Client: The target is the energy transducer TonB from Burkholderiales: MASHRFSLALTGSLLATLAFTTAVPAQAQTAQAAAVSSAETPKAYKVDAARHIYRVYADKIFKGKLPPLVHAIVVLEVDLDANGQVRDILMIRVPTHAPDVTATVRKMIQAASPLPAPRRLGGTKFTEVWLVDKSGRFQLDTLTEGQL

The starting minibinder is: QDEEEEDEALFERIIVDILQTGEEEADDKQLLSRIAGLSEDDVAELLARAAIFDAANASLSGAERSKKMRKFLRKFYRRKRRRRR

Modelled complex:
């Protein structure tokens, strides 16, 4: 009598558990942020940070040489703790004709946090230039492919 | 080395942006002054000279016009880059 009842109940629970296995790919995506930079200078670290941003936003990179007139140029400074968490983003130059670009760039940097941990530097700051096309694609000045 | 190249590129891009959009941002002279190690008055004079140079090239395609402007600015920047603060 007792053995037949709990066999059926366990079957129902297992089906619910299997439905959650479809979320496994999302877990793999979140593990991507644990990188550590071996850079020994702020200049070298800036390259590692730029490469990280390119990895996070690979589908938004402007490929090839930028057009003669870049739609929006945002100059900013990113402040990081020793673990690569973004502490602050100081906007040094913002394009008043494209305030939506400025807001988007801030959110993109915040969402890319943590950056690779600047272990050899500790907390650090770096300046970057976001060269944003009308399509919404961008290049970072650190990794620019040039301009026509 | 790389820092100088990045400063040079930023200097050129900001000036080209000002000339092409007709919009100078509030902090642009101060930023350009810091990058190039120039006074804000020297930056204002450069912007005026760059505007004259750009107008002289107005018949060129946008790509050629921008290329000539960047070359003009690069020569200027390289003469002044040792004056960085």
């Amino acid at each position: 009598m007792a053995s037949h009842r709990f066999s059926l109940a366990l079957t129902g629970s297992l089906l619910a558990t299997l439905a959650f296995t479809t979320a496994v790919p999302a877990q793999a995506q979140t593990a991507q942020a644990a990188a550590v930079s071996s850079a020994e200078t702020p200049k070298a670290y800036k390259v590692d940070a730029a490469r990280h941003i390119y990895r996070v936003y690979a589908d938004k990179i402007f490929k090839g040489k930028l057009p003669p007139l870049v739609h929006a140029i945002v100059v900013l400074e990113v402040d990081l703790d020793a673990n690569g968490q973004v502490r602050d983003i100081l906007m040094i130059r913002v394009p008043t004709h494209a305030p939506d670009v400025t807001a988007t760039v801030r959110k993109m940097i915040q969402a890319a946090s943590p950056l690779p941990a600047p272990r050899r530097l500790g907390g650090t700051k770096f300046t970057e230039v976001w060269l944003v096309d009308k399509s919404g694609r961008f290049q970072l000045d650190t990794l620019t492919e040039g301009q026509l | 080395q790389d820092e100088e190249e990045e400063d040079e590129a930023l200097f050129e891009r900001i000036i080209v942006d000002i000339l092409q959009t007709g919009e100078e941002e509030a902090d642009d002279k101060q930023l350009l002054s810091r990058i190039a190690g120039l006074s804000e008055d020297d930056v204002a004079e450069l912007l005026a000279r760059a505007a004259i140079f750009d107008a002289a090239n107005a018949s060129l395609s946008g790509a050629e016009r921008s290329k000539k402007m960047r070359k003009f600015l690069r020569k200027f920047y390289r003469r002044k880059r040792r004056r960085r603060r």

Consultant: Every structure and binding outcome here is predicted by computation, not measured.

Client: In the first trial, is p.Glu23Val predicted to improve on the starting design?

Consultant: Yes, by a large margin, and it becomes the current lead. The binder's Glu23, in a loop, only grazes target Thr96 and His97, and valine just brushes Thr96. Binder Glu6 also loses its salt bridge to target Lys43. These contacts don't explain the gain, though removing a charge from the edge of the interface may help.

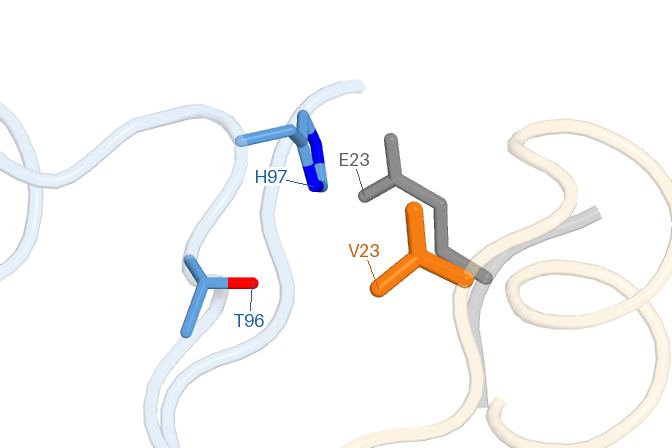
The p.Glu23Val substitution beside target Thr96 and His97, with the old side chain gray, the new one orange and target residues blue. Each close-up shows one of several predicted models, with close polar atoms joined by dashes; a bond that most other predictions lack is treated as absent in the text.

Client: Going by the predictions, would I regret ordering p.Gln20Val?

Consultant: Probably; predicted binding gets far worse. Gln20, in the binder's first helix, rests against target Leu69, and with valine no reliable bound arrangement emerges. Valine is shorter and less suited to a helix, so it may lose that reach or unsettle the backbone.

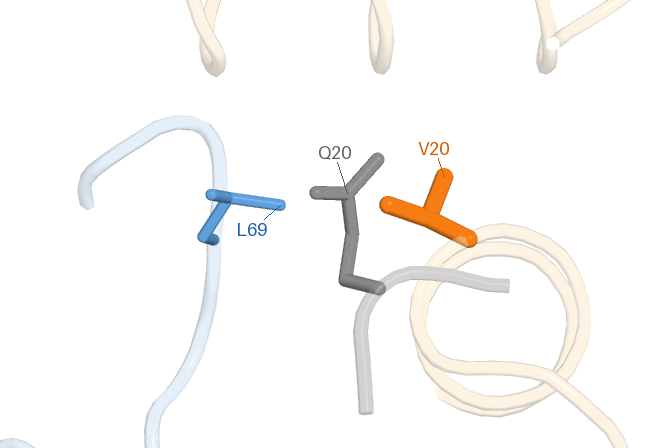
The p.Gln20Val variant laid onto the earlier design's pose, near target Leu69.

Client: If p.Leu31Phe were the only difference from the current lead, would predicted binding stay the same?

Consultant: No, it would fall sharply. Leu31, in the binder's second helix, lies against target strand residues Ile92 and Arg93. Phenylalanine keeps Ile92 but trades Arg93 for Val75. Both side chains are hydrophobic, so the rigid ring's shape is the likelier problem.

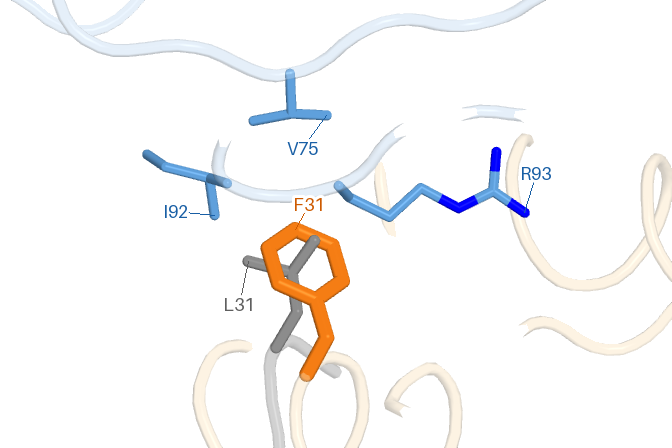
The p.Leu31Phe substitution with target Val75, Ile92 and Arg93.

Client: Should p.Glu3Ala, p.Glu6Arg and p.Leu10Phe together be considered a gain-of-binding variant?

Consultant: No, it is predicted to lose binding heavily. All three lie in the binder's first helix. In the current lead, Glu3 has no lasting contact, Glu6 skims target Lys46, and Leu10 sits against target Val75. The variant has no dependable placement, and this trial alone cannot say which substitution is responsible.

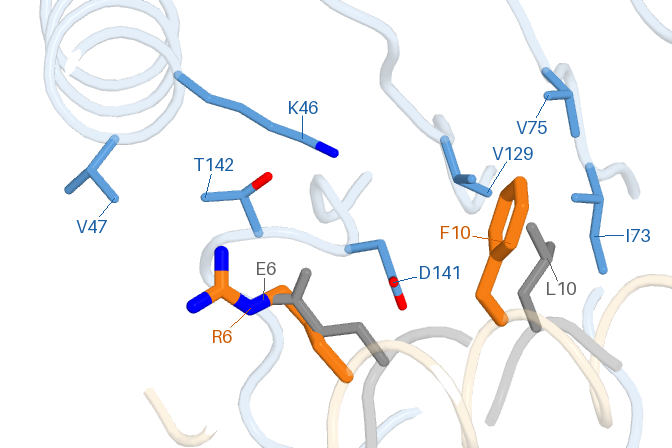
The p.Leu10Phe and p.Glu6Arg substitutions, with target residues including Lys46, Val75, Val129 and Asp141.

Client: Is p.Arg70Phe predicted to be an improvement on the current lead?

Consultant: No, a large step backward. Arg70, in the binder's fourth helix, hydrogen-bonds to the backbone of target Leu148. Phenylalanine cannot make that bond and finds no consistent contact in its place, which may account for the loss.

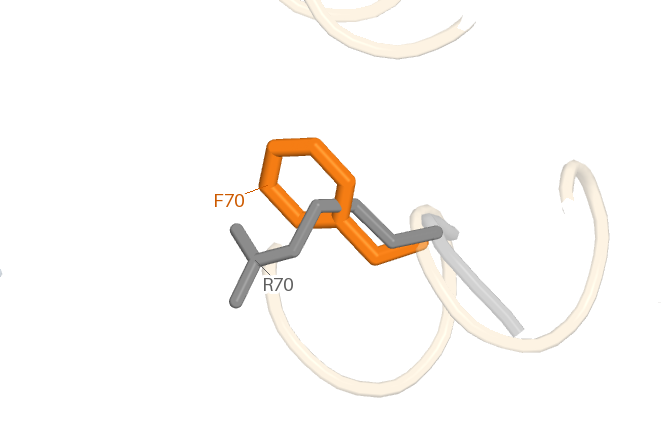
The p.Arg70Phe substitution, with the old binder laid onto the new pose and no target residue close enough to draw.

Client: Is p.Leu10Phe on its own something I'd regret ordering?

Consultant: Probably; modelled binding is far worse. The binder's Leu10 meets target Val75, whereas the phenylalanine variant cannot be placed with confidence. This strand surface seems to suit leucine's size and flexibility. The substitution could by itself account for the earlier triple variant's loss, which leaves its two companions unjudged.

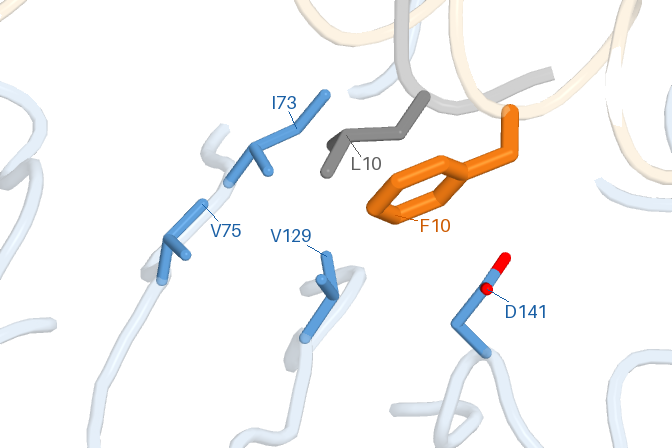
The p.Leu10Phe substitution among target Ile73, Val75, Val129 and Asp141.

Client: With p.Val23Ala as the only difference, would binding be expected to hold?

Consultant: No, it is expected to decrease. The binder's Val23 lightly touches target Thr96, and alanine loses even that. Simply being uncharged is apparently not enough here; valine's branched bulk may fill some space or steady the loop.

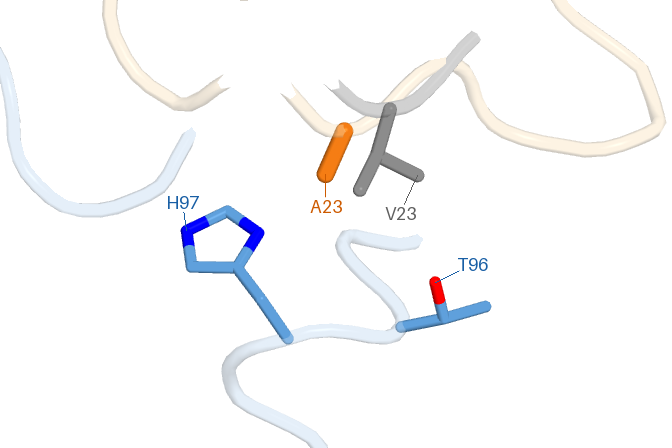
The p.Val23Ala substitution near target Thr96 and His97.

Client: Does p.Ala63Gln count as a gain-of-binding variant?

Consultant: Yes, it gains predicted binding and becomes the current lead. Ala63, in the binder's fourth helix, hardly reaches target Pro68, while glutamine lies against Leu148 at the end of the target chain. The longer side chain plausibly spans a gap that alanine leaves open.

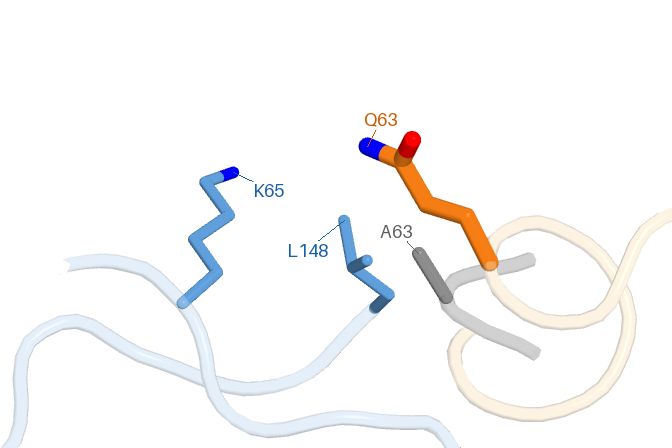
The p.Ala63Gln substitution near target Lys65 and Leu148, with the old binder laid onto the new pose.

Client: Would p.Val23Asp improve on the current lead in the predictions?

Consultant: No, it is a step backward. The binder's Val23 only grazes target Arg93 and Thr96. Aspartate hydrogen-bonds to Thr96 and His97, and through its backbone to Arg93. But the binder shifts: its Leu10 gains target Val129 and its Gln63 and Ser66 gain Pro68, while its Gln20 and Glu25 lose hydrogen bonds to Pro68 and Thr96, respectively. The new bonds may not repay those losses and the cost of stripping water from a charge.

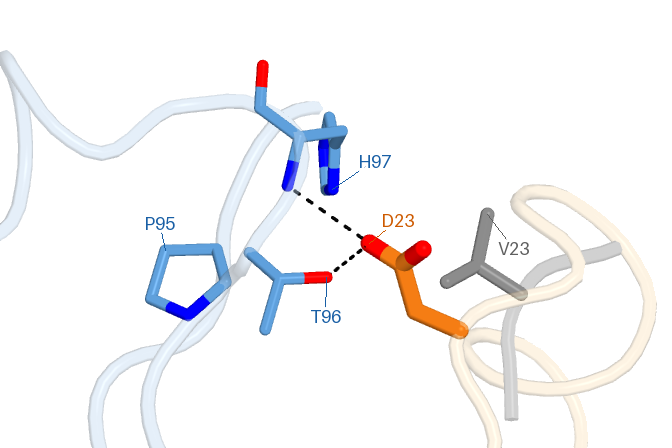
The p.Val23Asp substitution beside target Pro95, Thr96 and His97.

Client: Would I regret ordering p.Leu10Ser, p.Arg13Leu and p.Glu25Tyr together?

Consultant: Probably; computed binding drops steeply, and no convincing complex forms. In the current lead, binder Leu10 covers target Val75. Binder Arg13 lies on target Leu131, forms a salt bridge with Asp141 and hydrogen-bonds to Gln147, while the binder's loop residue Glu25 hydrogen-bonds to target Thr96. Hydrophobic and polar contacts are at stake together, so no single substitution can be blamed.

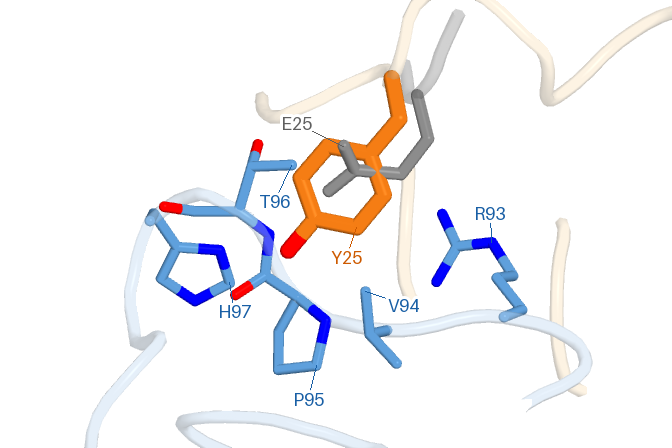
The p.Glu25Tyr substitution near target Arg93 through His97, with the variant laid onto the earlier design's pose.

Client: If only p.Ile14Trp changed, would predicted binding remain the same?

Consultant: No, it would decrease greatly. Ile14, in the binder's first helix, nestles against target Arg93. With tryptophan the binder finds no trustworthy position, suggesting that the large double ring lacks room against this strand.

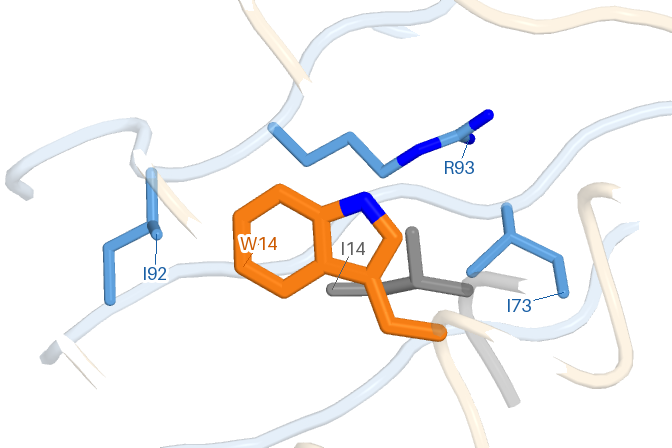
The p.Ile14Trp substitution with target Ile73, Ile92 and Arg93.

Client: Should p.Asp17His be considered a gain-of-binding variant?

Consultant: No, it shows a large predicted loss. Asp17, in the binder's first helix, touches target Ile73 and forms a salt bridge with Arg93. Histidine keeps Ile73 and hydrogen-bonds to the backbone of target Val70, but the bridge goes, and binder Asp28 stops lying against Arg93. Histidine seemingly offers too little in exchange for that hold on the arginine.

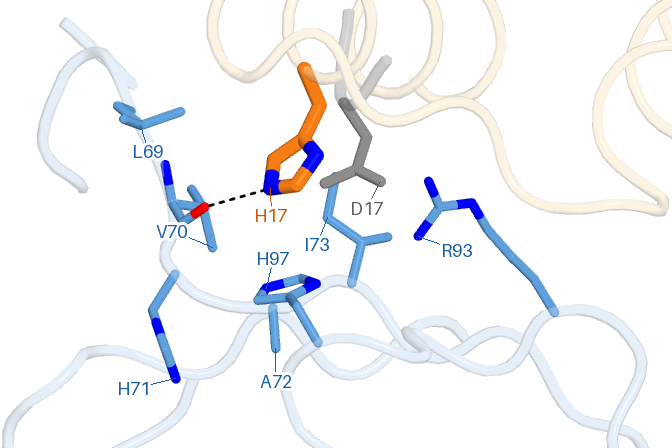
The p.Asp17His substitution, with target residues including Val70, Ile73 and Arg93.

Client: Are p.Glu6Arg, p.Glu25Asn and p.Lys67Arg together predicted to improve on the current lead?

Consultant: Yes, and all three are carried forward. Binder position 6 swaps a salt bridge with target Lys46 for contact with Asp141. Position 25 gives up its hydrogen bonds to target Thr96, only skimming Arg93, Val94 and Thr96. In the fourth helix, Arg67 meets target Pro68, where lysine had no stable partner.

The binder also shifts. Its Glu3 forms a salt bridge with target Lys43, its Leu10 moves from Val75 to Val129, its Arg13 replaces its Asp17 against Ile73, and its Gln20 loses a hydrogen bond to Pro68. The credit belongs to the combination.

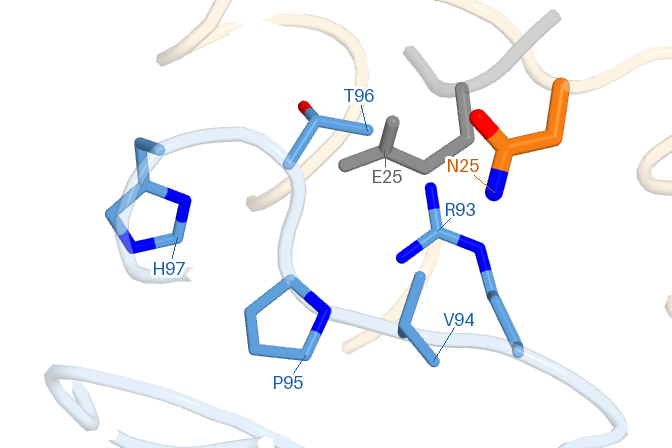
The p.Glu25Asn substitution beside target Arg93 through His97.

Client: On this new lead, would I regret ordering p.Val23Asp?

Consultant: Probably; predicted binding gets worse again. The binder's Val23 makes only glancing contact with target Arg93 and Thr96, whereas aspartate presses against Thr96 and His97 and hydrogen-bonds to their side chains and backbones. Binder Ser66 also gains target Pro68. The contacts don't explain the decline, but a penalty for negative charge would fit both aspartate trials and the original glutamate.

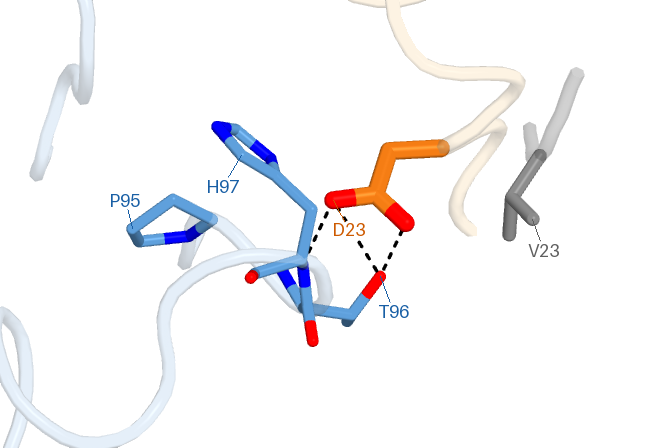
The p.Val23Asp substitution with target Pro95, Thr96 and His97.

Client: If p.Arg6His, p.Asp17Tyr and p.Ser66Trp were the only differences, would predicted binding remain the same?

Consultant: Yes, roughly, so the current lead stays. Binder His6 keeps the contact with target Asp141 and adds a hydrogen bond. Tyr17 gives up the salt bridge to target Arg93 but spreads across Leu69, Ala72, Ile73, Arg93 and His97. Trp66 lies on target Pro68 and Gln147, where serine bonded to Pro68's backbone and touched Leu69.

Elsewhere, binder Leu10 and Arg13 gain contacts while binder Ile14, Thr21 and Leu31 lose some. Gains and losses may cancel. The bridge from position 17 appears dispensable in this combination, perhaps because tyrosine covers more surface than histidine did.

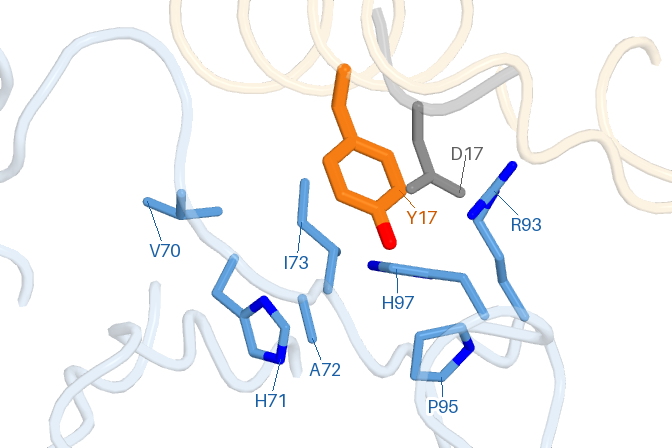
The p.Asp17Tyr substitution, with target residues including Ala72, Ile73, Arg93 and His97.

Client: Should p.Arg70Ile be considered a gain-of-binding variant?

Consultant: Yes, it gains predicted binding and is kept. The binder's Arg70 hydrogen-bonds to target Gln147 and Leu148's backbone; isoleucine instead settles against Pro68. Binder Asp17 regains target Ile73 as binder Arg13 leaves it. Arg13 also trades its hydrogen bond to Gln147 for one to Pro67's backbone, and binder Ser66 loses its bond to Pro68.

Arginine's bonds therefore seem replaceable when another contact forms. Isoleucine finds the nonpolar proline ring and phenylalanine did not, although that was on an earlier lead.

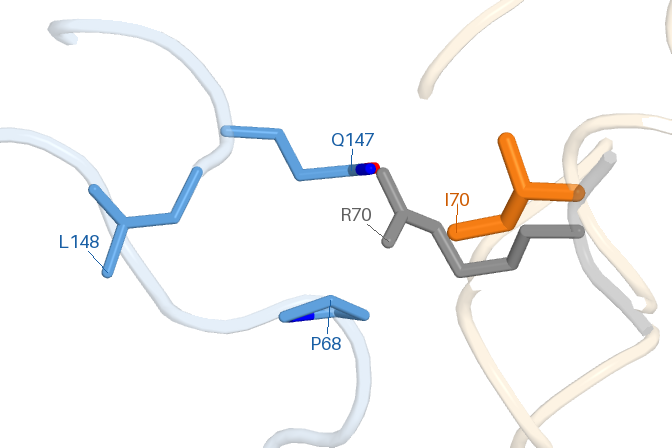
The p.Arg70Ile substitution with target Pro68, Gln147 and Leu148.

Client: Which design is best overall?

Consultant: The one carrying p.Glu6Arg, p.Glu23Val, p.Glu25Asn, p.Ala63Gln, p.Lys67Arg and p.Arg70Ile. It is predicted to bind far better than the start, with a confidently modelled interface.

Its sequence is: QDEEERDEALFERIIVDILQTGVENADDKQLLSRIAGLSEDDVAELLARAAIFDAANASLSGQERSRKMIKFLRKFYRRKRRRRR

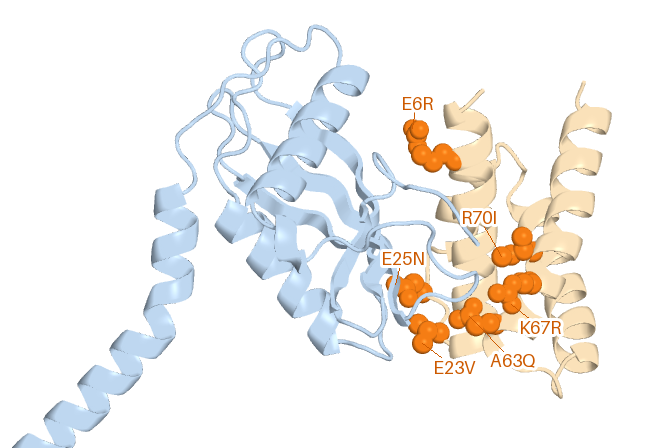
The whole final complex, with the target pale blue, the binder pale orange and side chains that differ from the start as orange spheres.

Client: What does this target want from a binder?

Consultant: Along the target's strands, the predictions favor medium-sized aliphatic side chains: binder Leu10 on target Val129, and Leu31 on Val75, Ile92 and Arg93, with isoleucine retained at 14. They also favor acidic partners for the target's basic residues, with binder Asp17 and Asp28 at Arg93 and Glu3 at Lys43.

Around target Pro67 to Leu69, they favor side chains with enough reach. Binder Gln20 and Gln63 meet Leu69, while Ser66, Arg67 and Ile70 gather on Pro68. Binder Arg13 bonds to Pro67's backbone and lies on Leu131 and Gln147, and Arg6 rests on Asp141 and Thr144, though neither arginine's contribution is isolated. Beside target Thr96 and His97, uncharged, branched Val23 fares best.

The predictions argue against large aromatics at binder positions 10, 14 and 31, phenylalanine at 70, histidine at 17, valine at 20, and alanine or an acid at 23, even when that acid adds hydrogen bonds.